Mutating a nanobody against an ASCH domain-containing protein

Target, an ASCH domain-containing protein from Pseudomonadota: MKRINAILGSGAESNPEMGPIDDYWDQVIESYPELAVDHQMRSIGIDEETTGLIIDFIKEGEKVGTFSLPWLMESENIPNSHTGQPIILLSYDGKPEIVVQITEIEETTFGEIDYEVTKIDGPPVRDPDVWIPLHRDYWNNILKPYGRACTDDMPVIVEHFKMVYSE

Starting nanobody: QVQLQESGGGLVQAGGSLRLSCAASGSILSSYYVGWYRQAPGKEREFVAGIAPLDYTRYADSVKGRFTISRDNDTVYLQMNSLKPEDTAVYYCAAKFLSPPGKPDDFGYWGQGTQVTVSS

Predicted starting complex, target first:
């Protein structure tokens, strides 16, 4: 059983303590043996406050998916996710908070994204008129070191999920 | 590029009120998570209050019931009531991405700060 480190970035939270994560995962699979498969761990959000808000939306069932960029995954040598894969979501300080499980993978491009996609995100950003400019700005910033830009033809993986463990 | 400007700081007696404002040169605060932070001399910067689109709000425990964050289009306000000497600090606003998984680097935009001094 393999844990894929899918944390993106170089900030203080990119090197979490693995002991607490190992213990957390042991609790998860003891309660839900069907989750004893290869899985990822990721951070979400950019600081303590945004991470907390996003995790709260997931816990409340208001955010039911996320997004990954094949260009970024390739550059960081991180395998793409797949249907059925569990993902441990970490708090900003690197502690395990929840587990989500991918229910569906959808491939699209940035230019094709509309409400049918953005509706899976948390309520503050669901409106495409909010979502699209926000993510263009964000993704342009994180792609710049890799010589890429958030263009209309940029591939985007839409990762639908459900929360399967919270603690 | 978004530039933020805080205003409304000053000197106030304990028990008094102040209203801080945060405005953006780029006219986009209605789409960002906007947070107020404060830093007293010799202390680390700490979260005070935040507001996301559709008026989702969060508060630090130390200010709940006394401070109210609100937004009017591209201006975010922090109404500070029942001020205490321990609220003395430089107050900063920040506009931050409320985004999916990404780098933990802080890619948000920050203001230069406004001083709040609460005399006993």
């Amino acid at each position: 059983m393999k844990r894929i480190n899918a944390i993106l970035g170089s900030g203080a939270e990119s090197n979490p303590e693995m002991g607490p994560i190992d213990d957390y995962w042991d609790q998860v699979i003891e309660s839900y043996p069907e989750l004893a498969v290869d899985h990822q761990m990721r951070s979400i959000g950019i600081d303590e406050e945004t991470t907390g808000l996003i995790i709260d939306f997931i816990k409340e069932g208001e955010k039911v998916g996320t997004f990954s960029l094949p260009w970024l995954m390739e550059s960081e040598n991180i395998p793409n996710s797949h249907t059925g894969q569990p993902i441990i979501l970490l708090s900003y300080d690197g502690k395990p908070e929840i587990v989500v499980q991918i229910t569906e993978i959808e491939e699209t491009t940035f230019g094709e994204i509309d409400y049918e996609v953005t509706k899976i995100d948390g309520p503050p950003v669901r409106d495409p008129d909010v979502w699209i400019p926000l993510h263009r700005d964000y993704w342009n910033n994180i792609l710049k070191p890799y010589g890429r830009a958030c263009t209309d033809d940029m591939p985007v993986i839409v990762e639908h999920f459900k929360m399967v463990y919270s603690e | 590029q978004v530039q933020l400007q805080e205003s409304g700081g000053g000197l106030v007696q304990a028990g008094g009120s102040l209203r801080l404002s945060c405005a953006a040169s780029g006219s986009i605060l209605s789409s960002y998570y906007v947070g107020w932070y404060r830093q007293a001399p010799g202390k680390e910067r700490e979260f005070v209050a935040g507001i996301a689109p559709l008026d989702y709000t969060r508060y630090a425990d130390s200010v709940k019931g006394r401070f109210t964050i609100s937004r009017d289009n591209d201006t975010v306000y922090l109404q500070m009531n029942s001020l205490k000497p321990e609220d003395t600090a430089v107050y900063y606003c920040a506009a931050k991405f409320l985004s999916p998984p990404g780098k933990p680097d802080d890619f948000g935009y920050w203001g230069q700060g406004t001083q709040v001094t609460v005399s006993s």

Residues are numbered sequentially along each chain, without antibody numbering. All structures here are computed, and every outcome is an assessment of a predicted interface rather than a measurement.

The site includes two helical stretches of the target. The nanobody's Tyr33, Tyr37 and Phe47 meet the first around target Glu49, while its Tyr32, Phe97 and Tyr109 meet the second around target Leu134 and Asp137. CDR2 covers the target's Pro124 loop, and CDR3 Leu98 bridges that loop and the first helix. Each mutant is built on the baseline, the best design so far, and compared with it.

Q: What happens with S99Y and D105L, both in CDR3?

A: The pair is computed to be strongly unfavorable. Ser99 lies against target Tyr138, while Asp105 only grazes target Ser10 and Ile46. The mutant has no reliable binding pose. A tyrosine may be too bulky at 99, but either mutation could be responsible, and neither is kept.

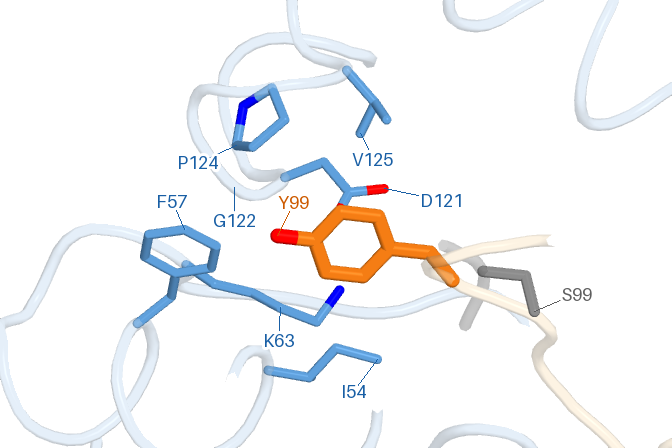
S99Y near target Ile54, Phe57 and Pro124, with the old side chain gray, the new one orange and target residues blue. Each close-up shows one of several predicted models, with close polar atoms joined by dashes; the description keeps to bonds found in a majority of the models.

Q: How does CDR1 respond to Y32I with Y33F?

A: These are predicted to destabilize the complex greatly. Tyr32 touches target Leu134 and hydrogen-bonds to Asp137; Tyr33 rests on target Glu49, Thr50 and Leu53. No dependable pose emerges. Both hydroxyls are gone, and losing the bond to Asp137 is one plausible cause.

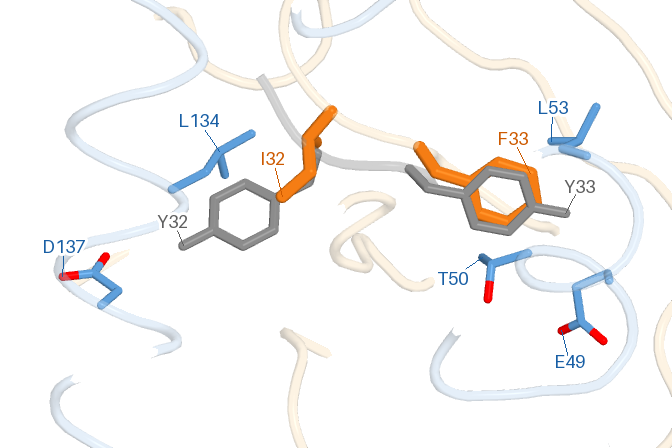
Y32I and Y33F with target Glu49, Thr50, Leu53, Leu134 and Asp137.

Q: What about Y33R with F97L?

A: The computed effect is very unfavorable, and the binder cannot be placed with confidence. Arginine might seem suited to target Glu49, but it gives up the ring of Tyr33, while leucine offers less surface than Phe97 to target Leu134, Asp137 and Tyr138.

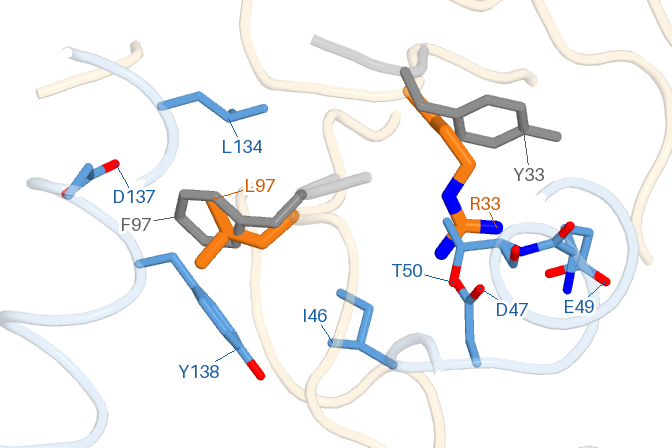
Y33R and F97L, laid onto the earlier design's pose, with target Glu49, Leu134 and Tyr138.

Q: What follows from A52L in CDR2 and F97I in CDR3?

A: A large destabilization is predicted, with the pose left uncertain. Ala52 sits against target Pro124, where leucine may not fit, and branched isoleucine may copy the flat face of Phe97 poorly.

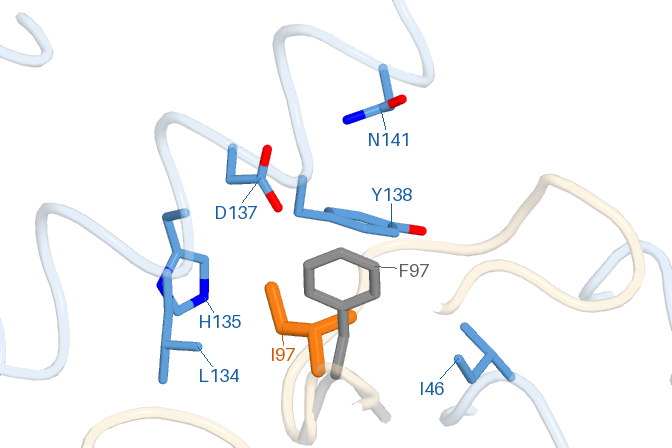
F97I among target Ile46, Leu134, His135 and Tyr138.

Q: How do Y33K and D105N fare?

A: They are computed to be highly unfavorable, and no trustworthy pose results. Asp105 has little contact to lose, so suspicion falls on exchanging the Tyr33 ring, beside target Thr50 and Leu53, for a flexible charged chain. The pairing leaves that unproven.

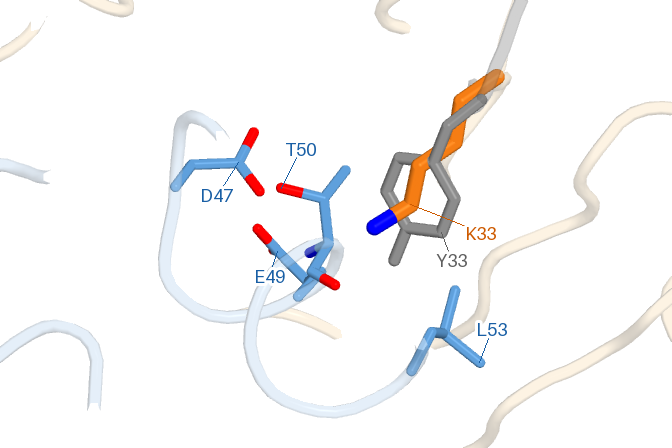
Y33K near target Asp47, Glu49, Thr50 and Leu53.

Q: What do S31I in CDR1 and P104S in CDR3 do?

A: Together they are predicted to stabilize the complex. Ser31 only skims target Val130 and Leu134, whereas Ile31 nestles against both and Pro133, a nonpolar patch suited to a nonpolar side chain. Ser104 trades the proline's contact with target Gly9 for light touches, and binder Leu98 and Lys103 lose target Val125 and Ile142, respectively. Ile31 is the likelier contributor, though it is not isolated. Both mutations enter the baseline.

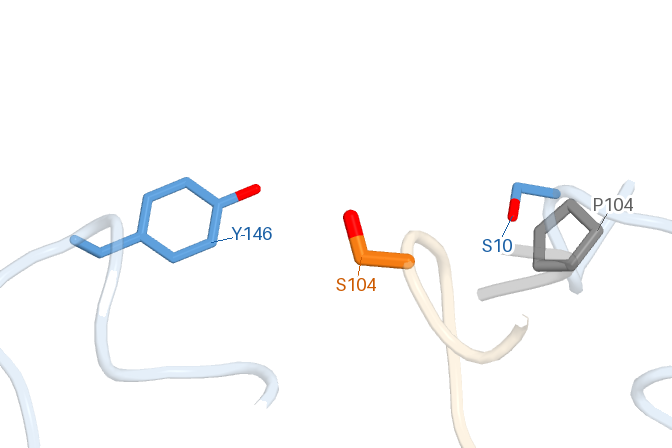
P104S, with the old binder laid onto the new pose, near target Ser10 and Tyr146.

Q: What is the effect of P53L with D105Y?

A: It is computed to be unfavorable. Binder Leu53 keeps the proline's contact with target Pro124 and adds Val130, while Tyr105 brushes target Asp137 instead of Gly9 and Ser10. The binder adopts a different pose, and these local contacts do not explain the loss.

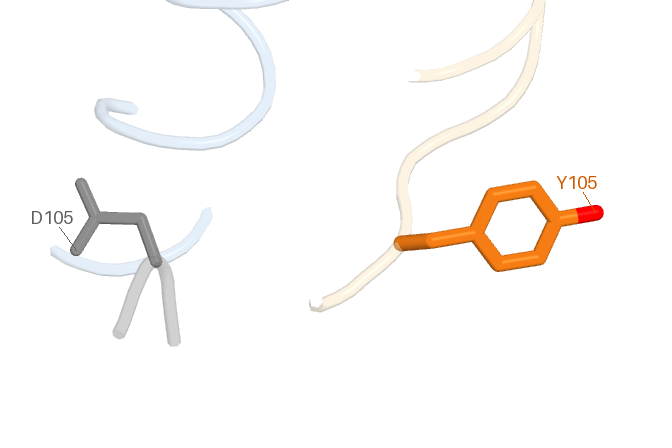
D105Y, with the old binder laid onto the new pose and no target residue close enough to draw.

Q: And Y32I with R58K in CDR2?

A: The prediction is a severe destabilization, without a credible pose. Tyr32 again gives up its hydrogen bond to target Asp137. In this baseline Arg58 lies along target Gly52 and Leu53 and forms a salt bridge with Asp56, contacts that the shorter lysine may not preserve.

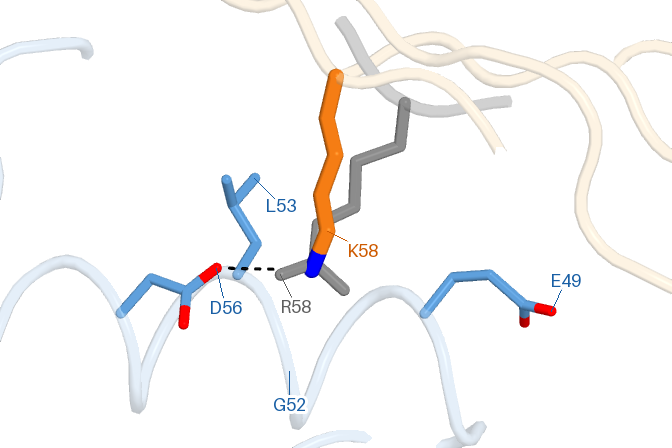
R58K with target Glu49, Gly52, Leu53 and Asp56.

Q: What comes of P53N with S104E?

A: The pair is predicted to destabilize the complex. Asn53 stays against target Pro124 and hydrogen-bonds to its backbone, while Glu104 just reaches target Asn140. The pose changes, as with P53L, so the rigid proline may help set the shape of CDR2.

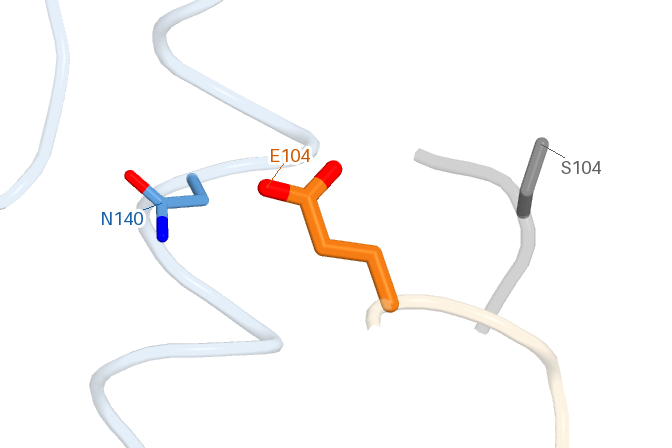
S104E, with the old binder laid onto the new pose, beside target Asn140.

Q: What if P53F and F97W bring in larger rings?

A: This is computed to be very unfavorable, and the binding position becomes uncertain. Pro53 sits against target Pro124, and Phe97 here fits among target Leu134, His135 and Tyr138. Either place may lack room for the added bulk.

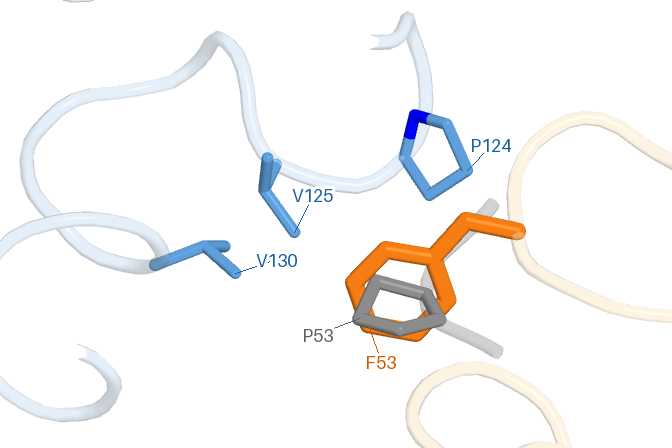
P53F beside target Pro124, Val125 and Val130.

Q: How do K103R and F107L in CDR3 compare with the baseline?

A: They are computed to be favorable. Arg103 retains the salt bridge that Lys103 makes with target Glu76 in this baseline. Leu107 keeps the phenylalanine's contacts with target Tyr138 and Asn141 and adds Ile142. Binder Leu98 regains target Val125, Ser99 meets target Tyr138, and the Pro100 backbone hydrogen-bonds to that tyrosine. The loop seems to seat more closely, and both mutations are carried forward.

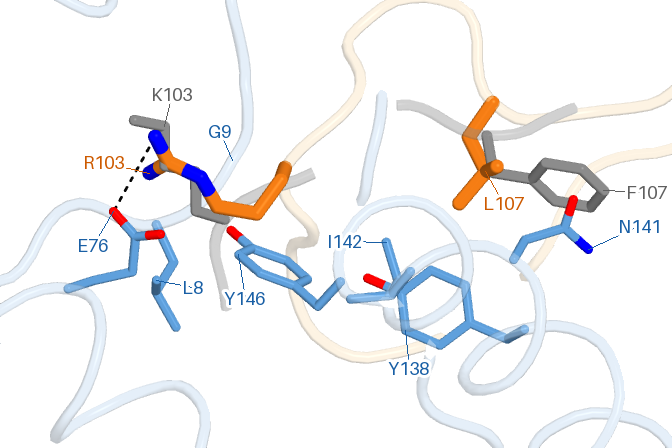
K103R and F107L with target Glu76, Tyr138, Asn141 and Ile142.

Q: What do Y56M in CDR2 and R103L do?

A: They are predicted to destabilize the complex sharply, leaving no reliable pose. Methionine lacks the ring that Tyr56 lays against target Phe57, Pro123 and Pro124, and leucine cannot form a salt bridge with target Glu76. Either loss could matter.

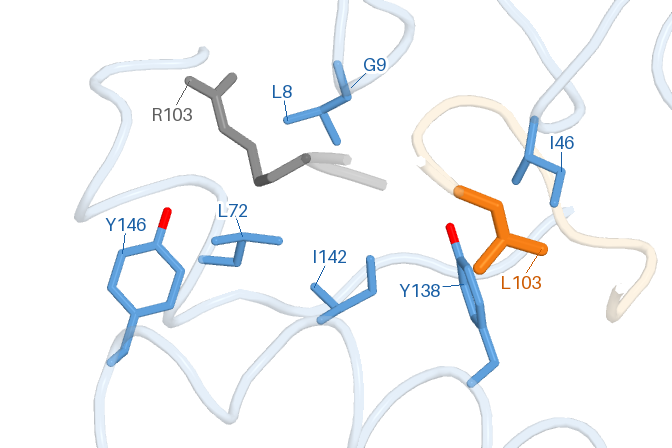
R103L, laid onto the earlier design's pose, near target Leu8, Ile46, Tyr138 and Ile142.

Q: What is the result of K96Y with S99N?

A: It is computed to be strongly unfavorable, and the model settles on no convincing pose. Tyrosine removes the charge pairing between Lys96 and target Asp47, while asparagine may crowd the spot where Ser99 meets target Tyr138.

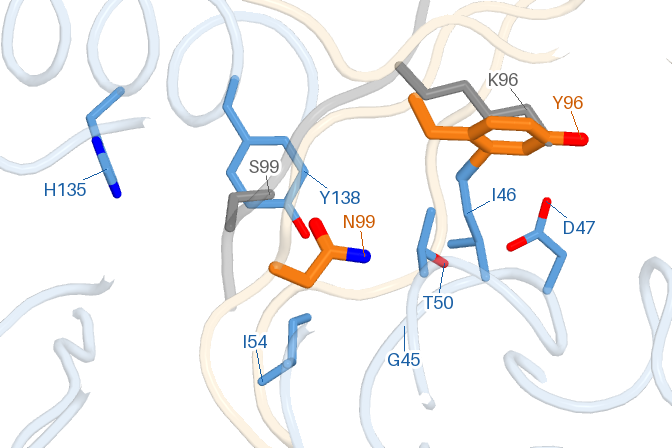
K96Y and S99N with target Ile46, Asp47, His135 and Tyr138.

Q: How do F97M and G102A perform?

A: A large destabilization is predicted. Met97 keeps target Leu134 and Tyr138 and gains His135, but loses the phenylalanine's contacts with Ile46 and Asp137. Ala102 retains the hydrogen bond to target Tyr138 but loses the backbone bond to Gly9, and binder Pro101 leaves target Leu8. The loop may need glycine's flexibility, the ring at 97, or both.

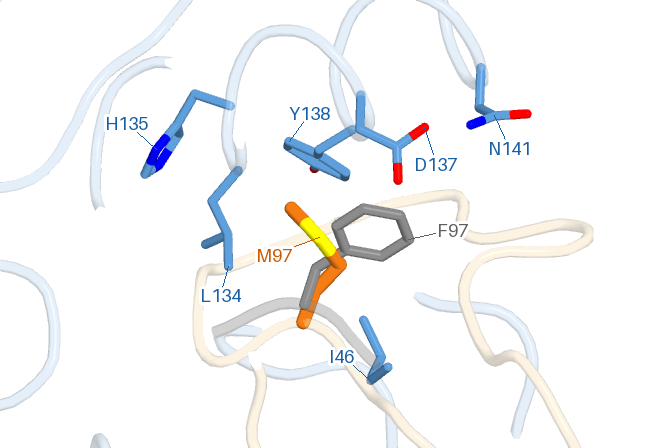
F97M among target Ile46, Leu134, His135, Asp137 and Tyr138.

Q: What happens with P101W and D105S?

A: The complex is predicted to be stabilized. Pro101 touches target Leu8, Ser43 and Ile44; the much larger Trp101 spreads over target Ala6, Leu8, Arg42, Ser68 and Met73 and hydrogen-bonds to the Ala6 backbone. Its own backbone still bonds to target Tyr138, though that of Pro100 no longer does. Ser105 gives up target Gly11 and only grazes Ile46 and Tyr92. The indole probably supplies the gain, but the two are tested together and both join the baseline.

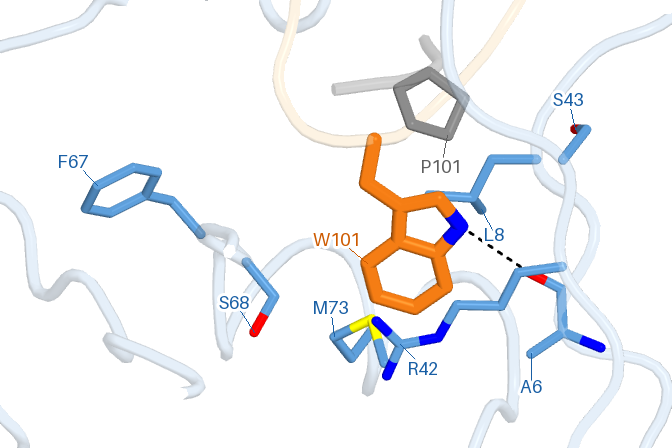
P101W with target Ala6, Leu8, Arg42, Ser68 and Met73.

Q: What about Y33N with Y109N?

A: The computed outcome is highly unfavorable, with no dependable pose. Asparagine is polar like tyrosine but much shorter. It probably cannot cover target Glu49, Thr50 and Leu53 from position 33, or reach Tyr109's hydrogen-bond partner, target Asp137.

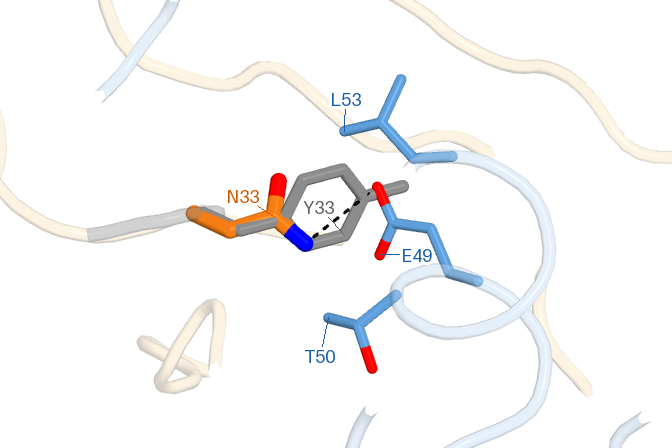
Y33N near target Glu49, Thr50 and Leu53.

Q: What do Y32F and W101F do, with both positions staying aromatic?

A: They are predicted to destabilize the complex greatly. Phe32 still touches target Leu134 but cannot hydrogen-bond to Asp137. Phe101 keeps most of the tryptophan's neighbors but loses target Ala6 and its hydrogen bond. Binder Arg58 also swaps a bond to the target's Glu49 backbone for a salt bridge with Asp56. Since the rings largely stay in contact, their polar groups appear to matter.

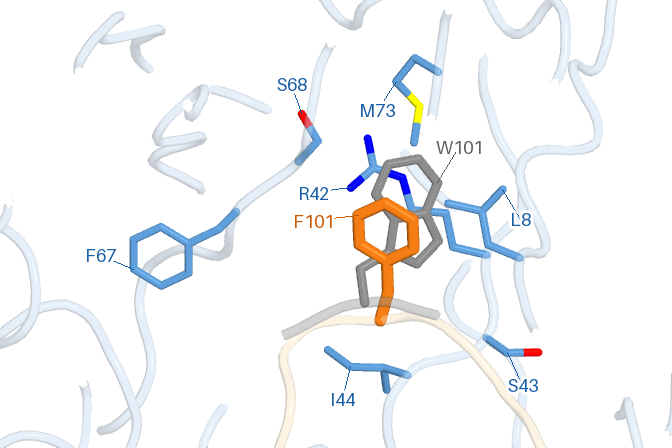
W101F with target Leu8, Arg42, Ser68 and Met73.

Q: How do Y32R and R103Q fare?

A: They are computed to be very unfavorable. Arg32 makes no bond to target Asp137 despite its opposite charge, and hardly reaches Leu134. In this baseline Arg103 forms a salt bridge with target Glu13 and a hydrogen bond to Ser43. Gln103 loses both, instead touching target Ile142 and bonding through its backbone to Ser10 and Tyr138. Binder Ile31, Trp101 and Tyr109 also shed contacts, and new ones at Pro100 and Trp101 apparently do not compensate.

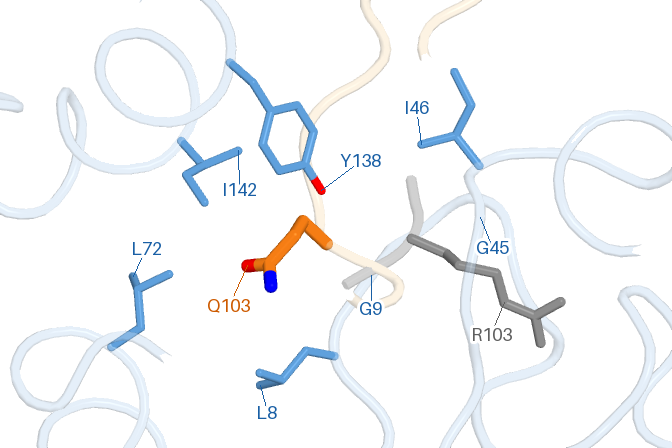
R103Q with target Leu8, Gly45, Ile46, Tyr138 and Ile142.

The best design carries S31I, P101W, K103R, P104S, D105S and F107L. It has a confidently modelled interface and is computed to be far more favorable than the start.

Final nanobody: QVQLQESGGGLVQAGGSLRLSCAASGSILSIYYVGWYRQAPGKEREFVAGIAPLDYTRYADSVKGRFTISRDNDTVYLQMNSLKPEDTAVYYCAAKFLSPWGRSSDLGYWGQGTQVTVSS

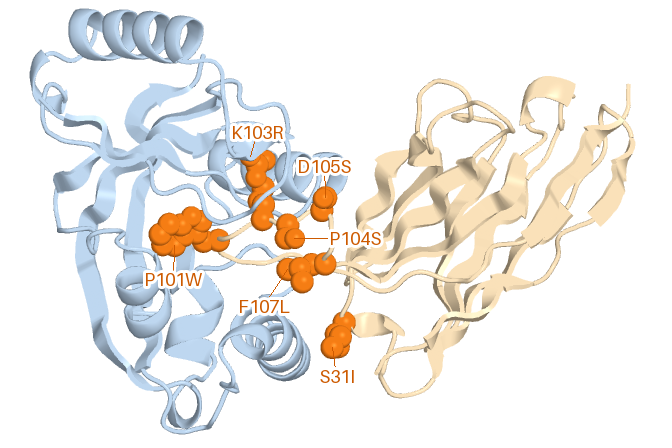
The final complex, with the target pale blue, the binder pale orange and the side chains that differ from the start as orange spheres.

What this target wants must be inferred from paired mutations. The predictions favor nonpolar side chains at binder positions 31 and 107, against the target's Val130 to Leu134 patch and Tyr138 respectively, and a tryptophan at 101 that both covers the surface around target Leu8 and Met73 and bonds to Ala6. They favor keeping Tyr32 and Tyr109 to hydrogen-bond with target Asp137, and the rings of Tyr33, Tyr56 and Phe97 against target Leu53, Pro124 and Tyr138, respectively. Binder Leu98, and Tyr37 with its hydrogen bond to target Glu49, also hold their places but are untested.

Positive charge appears useful at binder position 96, facing target Asp47, and at 103, although its acidic partner varies between models. The predictions argue against replacing the interface tyrosines, even with a charge that complements a nearby acid, against exchanging Pro53 or Phe97, and against enlarging Ala52, Ser99 or Gly102.